A nanobody against a membrane protein from Enterobacteriaceae: questions and answers

The target is a membrane protein from Enterobacteriaceae, and the sequence shown may be a single domain of it. Residues of both chains are numbered sequentially along the sequences given here.

Target sequence: MPKRYTDQTYYTGDNGYVLGWVAGYSFSLGSEKFSVTNWNEYEFDRDASYAAGNGGKDGINGAVALWWNATPHLTAGVQYRYADNKLGESFLQDGIIYSIKYLF

The binder is a nanobody, a single antibody domain that meets its target mainly through three loops, CDR1, CDR2 and CDR3. The first baseline is this one.

Starting binder sequence: QVQLQESGGGLVQAGGSLRLSCAASGSTLGIDATGWYRQAPGKEREFVAGIDFDGSTLYADSVKGRFTISRDNAKNTVYLQMNSLKPEDTAVYYCAVVLPGFGPFPKRFRHFPSYWGQGTQVTVSS

In silico complex, binder last:
């Protein structure tokens, strides 16, 4: 990941329009490498049938996370996921999520 | 940085098959998903297929049922099996990788860092 990264997008989704934006920042503490990431999607002007089942005409979905890049093959992270009015997503989609990824 | 190399493109007659490969090398730190995209002359680049780290797949409607994406984790290679090819499939095919933390599957395919392969030409003659 670049030291600093931002991006945004706008597109027509399956159920409405989406404005998305992301940010990332990488840093080191001694020999240890870390990154902080944030992603957001704001969905709006939702189809009426979709909105009725999913809490209204708009909603936001996203996360902020801290990643520890322990080796080139091992990354661990903790994230706070926030989602409102979304698609029958489970309660576990909101709150704290711990992740471990290993890439051979 | 990650380096991506596509291979397997070429000229094929309509109804034929090709298998594209995307080999990843260099730092594979935090690769989350791999996608295939294509760009025909005079058109914008479009999504074709994607595979997430957990094996979940997504296909564009125009290729669903004809194309299959798969991954060989031992070789750090992602494949696109293209069957029942049509002249409309003629394009330069690119692979790209998605870094972690920038959204859930499949939405993350819209927020790519600049980790793209150089492309491989697929030409389907009638």
């Amino acid at each position: 990941m670049p030291k600093r990264y931002t991006d945004q997008t706008y597109y027509t989704g399956d159920n409405g329009y989406v404005l998305g934006w992301v940010a990332g920042y990488s840093f080191s503490l001694g020999s240890e490498k870390f990154s902080v990431t944030n992603w957001n999607e704001y969905e709006f002007d939702r189809d009426a049938s979709y909105a009725a089942g999913n809490g209204g005409k708009d909603g936001i979905n996203g996360a902020v996370a801290l990643w520890w890049n322990a080796t080139p093959h091992l990354t661990a992270g903790v994230q706070y996921r926030y989602a409102d009015n979304k698609l029958g997503e489970s309660f576990l989609q909101d709150g704290i999520i711990y992740s471990i990824k290993y890439l051979f | 940085q990650v380096q991506l190399q596509e291979s397997g493109g070429g000229l094929v007659q309509a109804g034929g098959s090709l298998r594209l490969s995307c080999a990843a090398s260099g730092s594979t730190l935090g690769i989350d998903a791999t996608g295939w995209y294509r760009q025909a002359p005079g058109k914008e680049r479009e999504f074709v297929a994607g595979i997430d780290f957990d094996g979940s797949t997504l296909y564009a409607d125009s290729v669903k049922g004809r194309f299959t994406i798969s991954r060989d984790n031992a070789k750090n290679t992602v494949y696109l099996q293209m069957n029942s090819l049509k002249p409309e499939d003629t394009a330069v095919y690119y692979c790209a990788v998605v870094l972690p933390g920038f959204g859930p599957f499949p939405k993350r395919f819209r927020h790519f860092p600049s980790y793209w392969g150089q492309g491989t030409q697929v030409t389907v003659s009638s």

The target site lies mostly on strands. It is rich in aromatic side chains (Y5, Y11, W21, W39, W67), with small residues (G20, A23, G24) between them. Charge is sparse: D7 and E41 are acidic, K101 is basic. Loop residues M1, P2, P72, H73 and L103 add greasy or partly greasy surface at the edges.

Every structure and every effect reported here is computed, resting on a structure prediction model's score for the interface, and none has been measured. Each round tests replacements on the current baseline, and a variant predicted to be stronger becomes the next baseline.

Does F102→E, in CDR3 of the starting binder, weaken binding?

Prediction: Yes, it does. The model cannot place either version on the target with confidence, so there are no contacts to compare. In general terms, an acid gives up the large greasy ring of phenylalanine, which may be a poor trade near a site this aromatic. The baseline keeps F102.

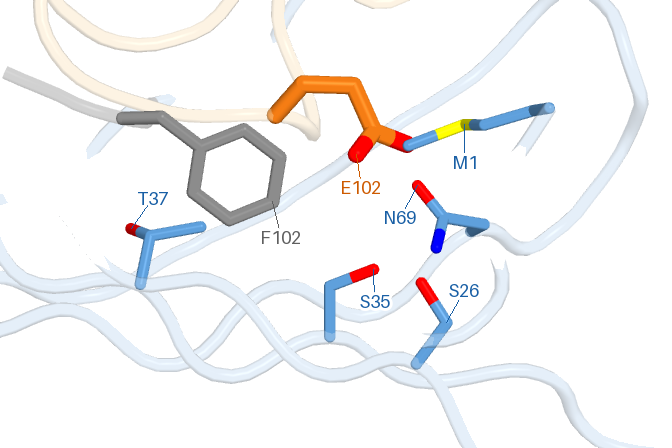
F102→E in close-up, with the old binder laid onto the new pose and target residues M1, S26, S35, T37 and N69 drawn; the old side chain is gray, the new one orange and the target blue. These views use one predicted model apiece and draw its polar contacts as dashes; the text follows the consensus of the predictions, so the two can differ.

Is the variant with L29→R and D32→R in CDR1 and L99→V in CDR3 a stronger or weaker binder than the baseline?

Prediction: Weaker. Again neither version has a trustworthy placement, so the contacts explain nothing. The replacements add two positive charges, remove a negative one and trim a greasy side chain, and the round cannot say which of these matters. All three are dropped.

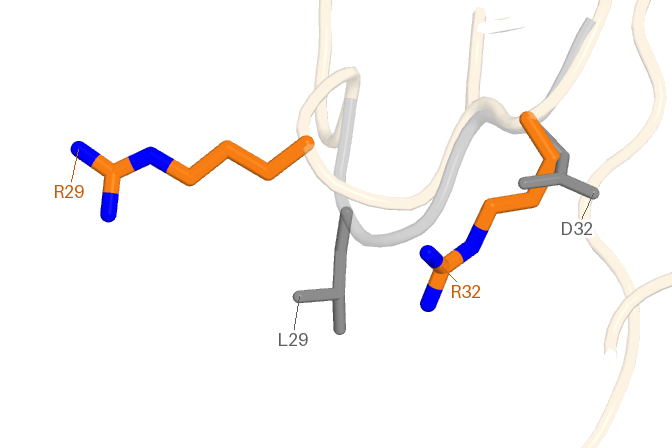
L29→R and D32→R in close-up, with the old binder laid onto the new pose and no target residue near enough to be drawn.

Do G30→Y in CDR1 and P100→L and S114→A in CDR3 together make this nanobody a weaker binder of the target?

Prediction: No, a far stronger one. The complex now has a confident placement. Y30 lies against target M1 and N69, L100 against W67 and T75, and A114 against Y5. A likely reason is that the new side chains offer more greasy surface to a greasy site, though the round does not separate their shares. All three are carried forward in the new baseline.

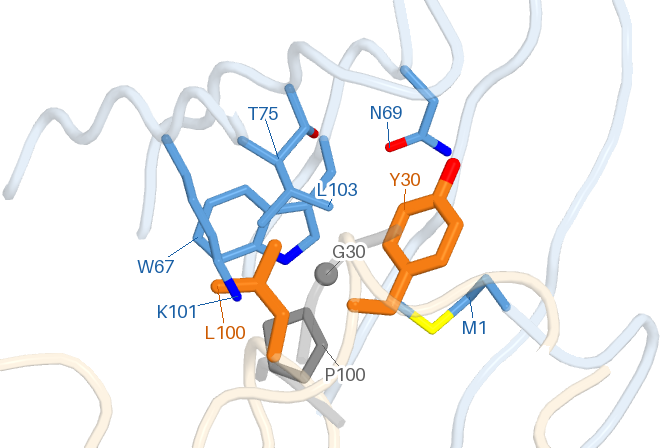
G30→Y and P100→L in close-up, with target residues M1, W67, N69, T75, K101 and L103 drawn.

Do F53→I in CDR2 and L100→I and H111→Q in CDR3 weaken binding?

Prediction: Yes, by a wide margin. I53 still rests on target K101, as F53 does. I100 keeps W67 but exchanges T75 for K101. The clearest loss is at 111, where histidine touches E41 and glutamine holds nothing steadily. These changes look modest beside so large a predicted drop, so the contacts explain it only in part. The baseline stands.

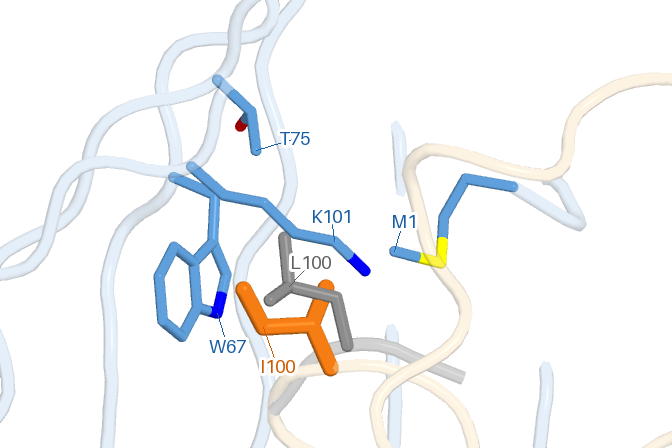
L100→I in close-up, with target residues M1, W67, T75 and K101 drawn.

Is the variant with L29→I and D32→P in CDR1 and Y115→F in CDR3 a stronger or weaker binder than the baseline?

Prediction: Far weaker, and the confident placement is gone. In the baseline, L29 nestles among target P72, H73, L74, T75, K101 and L103, and its backbone hydrogen-bonds to K101. D32 forms a salt bridge with K101, while Y115 only grazes P2. Proline carries no charge, so D32→P must give up that salt bridge, which may be part of the cost. The share of each replacement stays unknown, and none is kept.

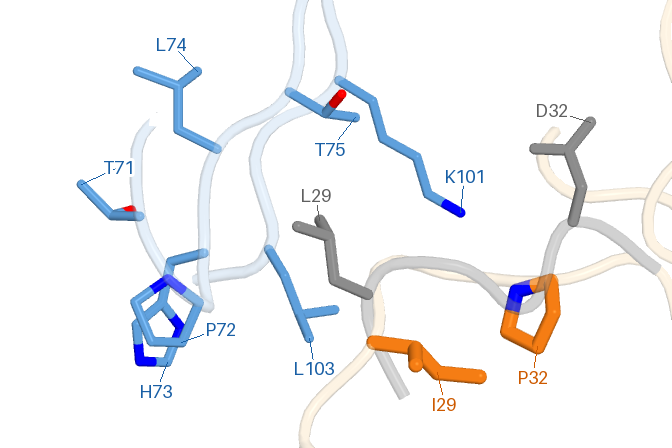
L29→I and D32→P in close-up, with the variant laid onto the earlier design's pose and target residues T71, P72, H73, L74, T75, K101 and L103 drawn.

Do F53→I in CDR2 and F112→S and A114→P in CDR3 make this nanobody a weaker binder of the target?

Prediction: Yes, much weaker, again with no reliable placement. F112 has the most to lose: it covers target D7, Q8, T9 and V22, and its backbone hydrogen-bonds to Y5. Serine is small and polar and cannot cover the same surface, a plausible part of the loss. F53 also gives up its contact with K101, and A114 its contact with Y5, so the blame cannot be assigned. The baseline is unchanged.

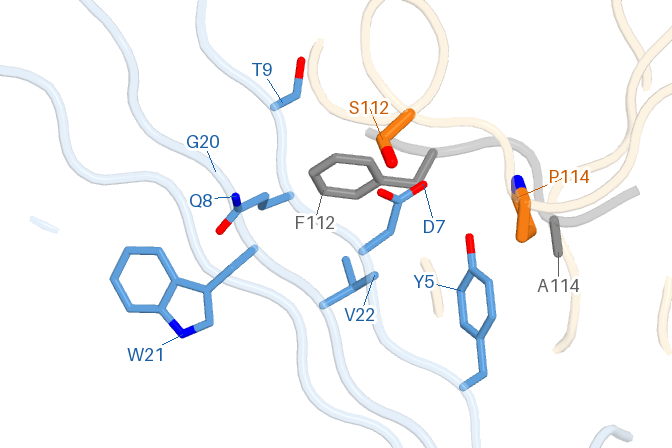
F112→S and A114→P in close-up, with the variant laid onto the earlier design's pose and target residues Y5, D7, Q8, T9, G20, W21 and V22 drawn.

Do T28→V in CDR1 and L100→W and F102→L in CDR3 weaken binding?

Prediction: Yes, strongly. The confident pose disappears. Before the change, T28 makes only slight contact with target L103, L100 sits on W67 and T75, and F102 spreads over Y5, V22, A23, G24 and T37. Leucine has no aromatic ring to spread over that last group, which may contribute, but tryptophan at 100 is an equally open suspect. The baseline keeps T28, L100 and F102.

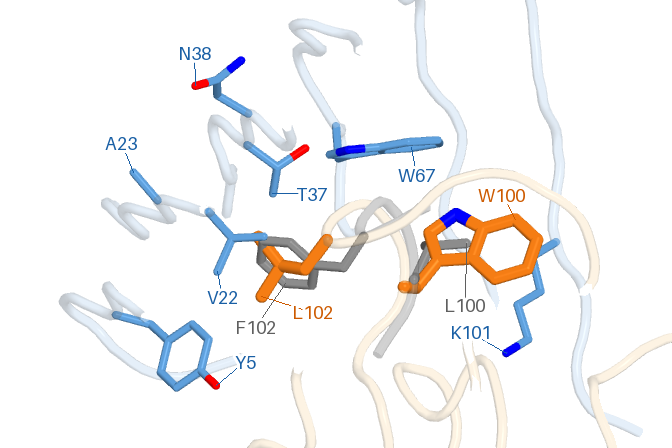
L100→W and F102→L in close-up, with target residues Y5, V22, A23, T37, N38, W67 and K101 drawn.

Is the variant with F53→L in CDR2 and P104→K and R110→Y in CDR3 a stronger or weaker binder than the baseline?

Prediction: Far weaker, with the placement lost. F53 had been touching target K101, P104 had been resting on W39, and R110 had been lying against Y11. P104→K puts a charged chain where a compact greasy one met a tryptophan, a possible source of trouble. With three positions altered at once, that remains a suspicion. The variant is set aside.

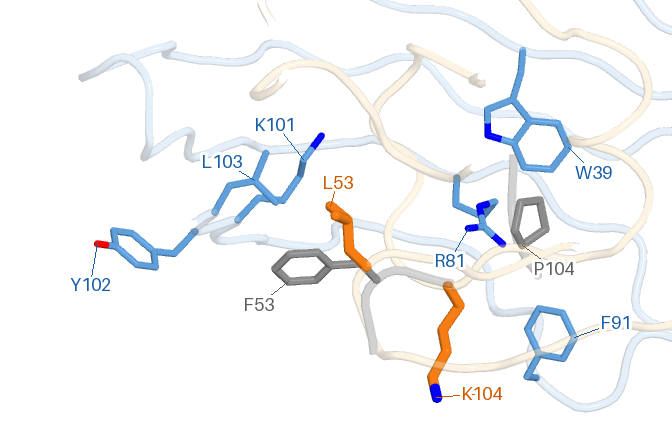
F53→L and P104→K in close-up, with target residues W39, R81, F91, K101, Y102 and L103 drawn.

Does F105→R, in CDR3, make this nanobody a weaker binder of the target?

Prediction: No, a stronger one. Neither F105 nor R105 holds a steady contact with the target, so any benefit is indirect. Elsewhere, Y30 gains a hydrogen bond to target N69 and a contact with T75, while D32 loses its salt bridge with K101 and K107 loses one with E41. That mixed exchange does not account for the result. One possibility is that a charged side chain suits a position off the interface better than a greasy ring. R105 joins the baseline.

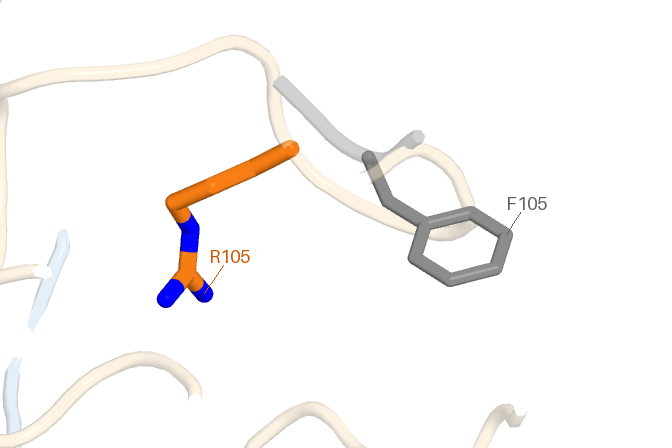
F105→R in close-up, with the old binder laid onto the new pose and no target residue near enough to be drawn.

Does L29→S, in CDR1, weaken binding?

Prediction: Yes, severely. This replacement stands alone, so the effect belongs to position 29. Leucine reaches target P72, H73, L74, T75, K101 and L103, and its backbone hydrogen-bonds to K101. Serine keeps only P72. The likely reason is that a small polar side chain cannot fill a place that suits a greasy one. The salt bridge between D32 and K101 returns, yet it does not make up the predicted loss. L29 stays.

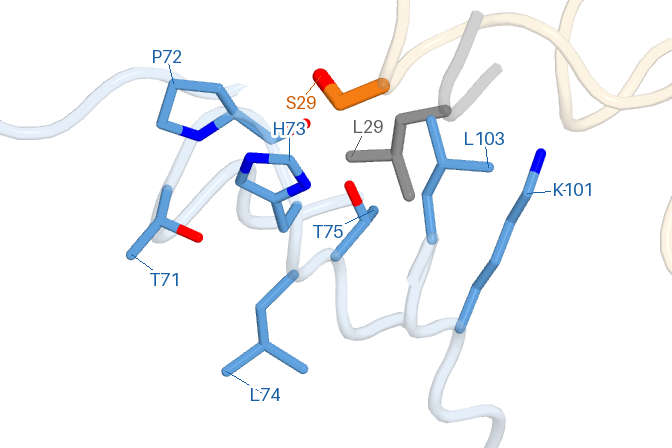
L29→S in close-up, with target residues T71, P72, H73, L74, T75, K101 and L103 drawn.

Is the variant with L29→S and Y30→L in CDR1 and F102→M in CDR3 a stronger or weaker binder than the baseline?

Prediction: Far weaker, and no confident pose survives. L29→S is already predicted to be very costly alone, so it may account for much of this. Y30→L also removes the hydroxyl group and ring of a residue that touches target M1, N69 and T75 and hydrogen-bonds to N69. F102→M alters the contact with Y5, V22, A23, G24 and T37, but this round cannot tell whether methionine does harm there. None of the three is retained.

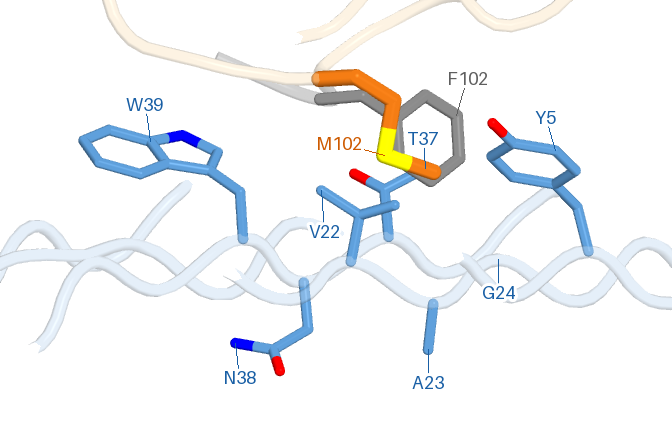
F102→M in close-up, with target residues Y5, V22, A23, G24, T37, N38 and W39 drawn.

Does T28→I, in CDR1, make this nanobody a weaker binder of the target?

Prediction: Yes, weaker. The contacts point the other way: T28 only brushes target L103, whereas I28 settles against it, and R105 gains a contact with F91. More contact does not bring a better prediction here, and nothing in the interface explains why. The baseline keeps T28.

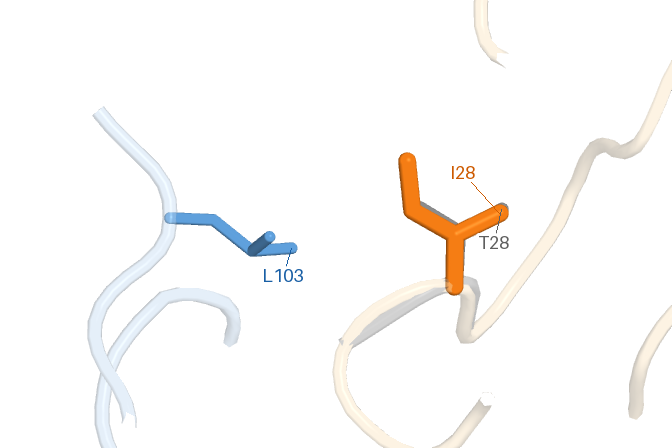
T28→I in close-up, with target residue L103 drawn.

Do T28→V in CDR1 and L100→Y and R110→D in CDR3 weaken binding?

Prediction: Yes, by a large margin, with the placement lost. In the baseline, R110 hydrogen-bonds to target Y11 and forms a salt bridge with E41, and L100 rests on W67. R110→D sets an acid near an acid, so repulsion may replace attraction. The other two replacements could also contribute, and the round does not divide the cost. The baseline holds.

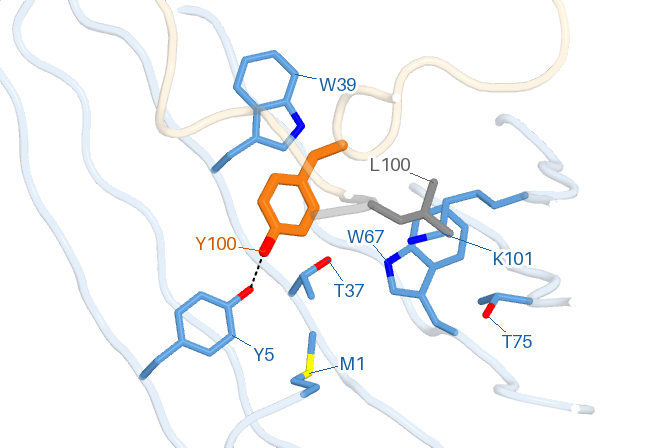
L100→Y in close-up, with target residues M1, Y5, T37, W39, W67, T75 and K101 drawn.

Is the variant with Y30→L in CDR1 and L100→M and R110→P in CDR3 a stronger or weaker binder than the baseline?

Prediction: Far weaker, although this time the new contacts can be read. M100 keeps target W67 and adds T75. L30 has only faint contact with M1, N69 and K101, without the hydrogen bond to N69, and P110 holds nothing steadily. Losing polar partners at 30 and 110 is a reasonable explanation, since neither leucine nor proline has a side chain that can replace them. New contacts from L99 and F102 to M1, and from H111 to T9, do not offset the predicted loss. All three replacements are rejected.

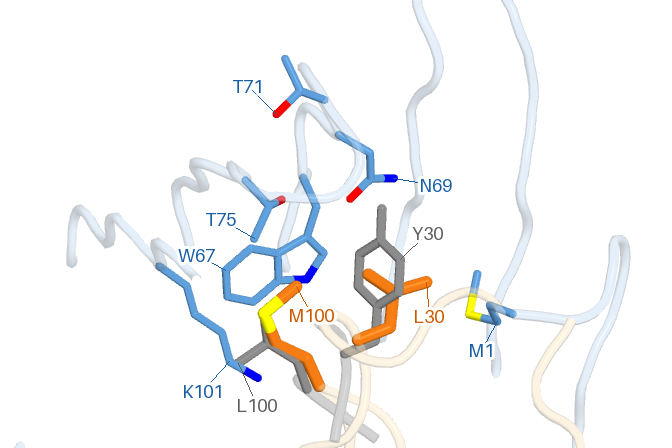
Y30→L and L100→M in close-up, with target residues M1, W67, N69, T71, T75 and K101 drawn.

Do L29→H and Y30→R in CDR1 and F102→V in CDR3 make this nanobody a weaker binder of the target?

Prediction: Yes, far weaker, with no dependable pose. Each position has a real role in the baseline: L29 in its greasy surroundings, Y30 beside target M1, N69 and T75, and F102 across Y5, V22, A23, G24 and T37. Valine is much smaller than phenylalanine and would cover less, but histidine and arginine arrive in the same round, so no single cause stands out. The baseline carries on as before.

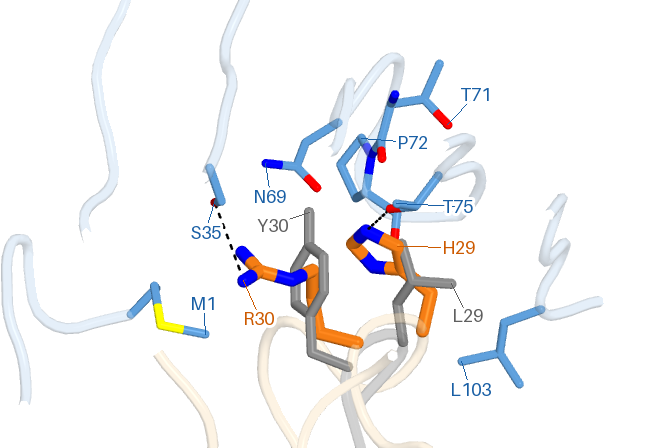
L29→H and Y30→R in close-up, with target residues M1, S35, N69, T71, P72, T75 and L103 drawn.

Do F102→L, P104→K and R110→S, all in CDR3, weaken binding?

Prediction: Yes, heavily, and the confident placement goes with them. The baseline contacts at stake are F102 on its strand residues, P104 on target W39, and R110 with Y11 and E41. Serine has no charge, so the salt bridge with E41 cannot persist, which may be one part of the loss. The three effects cannot be separated. The variant is not adopted.

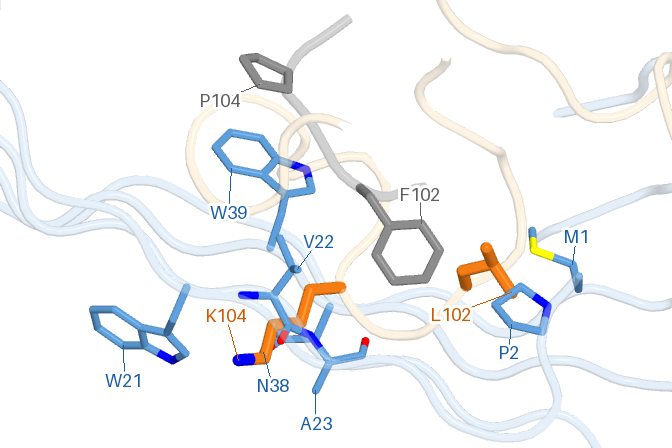
F102→L and P104→K in close-up, with the variant laid onto the earlier design's pose and target residues M1, P2, W21, V22, A23, N38 and W39 drawn.

Is the variant with L58→D in CDR2 and F102→M and F112→W in CDR3 a stronger or weaker binder than the baseline?

Prediction: Stronger. D58, like L58, has no steady contact. M102 keeps target Y5, V22, A23 and T37 but leaves G24. W112 still covers D7, Q8, T9, G20, W21 and V22, and it trades a backbone hydrogen bond to Y5 for a hydrogen bond to E41. Tryptophan pairs a broad aromatic surface with a polar group, which may suit this spot, though the gain belongs to the three replacements together. D32 also regains its salt bridge with K101. All three are carried forward.

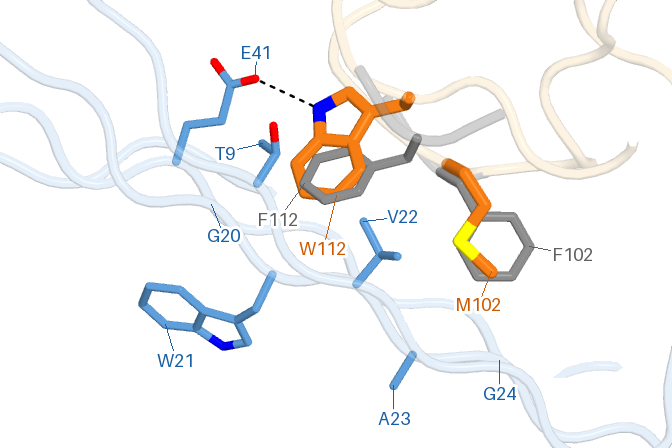
F102→M and F112→W in close-up, with target residues T9, G20, W21, V22, A23, G24 and E41 drawn.

That variant is the best design overall, and it is predicted to bind far better than the starting binder. It differs from the start by G30→Y, L58→D, P100→L, F102→M, F105→R, F112→W and S114→A.

Final binder sequence: QVQLQESGGGLVQAGGSLRLSCAASGSTLYIDATGWYRQAPGKEREFVAGIDFDGSTDYADSVKGRFTISRDNAKNTVYLQMNSLKPEDTAVYYCAVVLLGMGPRPKRFRHWPAYWGQGTQVTVSS

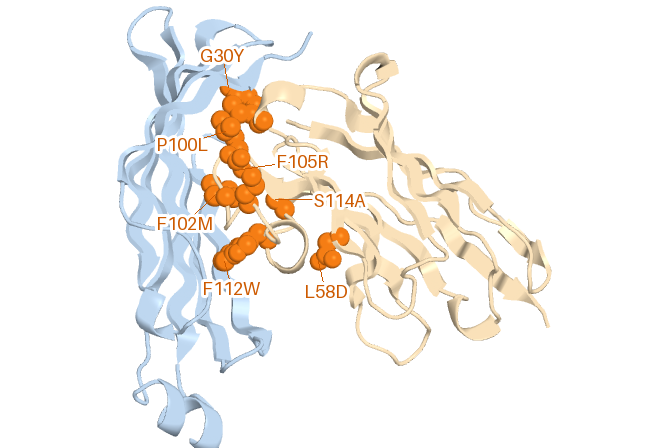
The whole final complex, with the target pale blue, the binder pale orange and the side chains that differ from the start shown as orange spheres.

What does this target want from a binder? The predictions favor greasy and aromatic side chains spread over its strands, with a few polar partners at the edges. Position 29 is the clearest case: it wants leucine, and serine alone is very costly. Position 112 favors a large aromatic, with tryptophan in the best design. Position 102 accepts phenylalanine or methionine, while an acid there is predicted to be worse even in the unplaced starting binder. Leucine at 100 belongs to every improved design, and the alternatives appear only in losing combinations, so its importance is likely but unproven. The same caution applies to Y30 near target N69, F53 near K101, and P104 on W39.

D32 can pair with K101, a helpful contact but evidently not an essential one, since one improvement came without it. R110 can pair with E41, yet it is not among the final contacts, where W112 reaches E41 instead. Away from the interface, R105 is favored over phenylalanine. The predictions advise against small polar side chains at 29 and, less certainly, at 112, and against an acid at 102. They also warn against judging by contact alone: isoleucine at 28 touches more of the target and is still predicted to bind less well.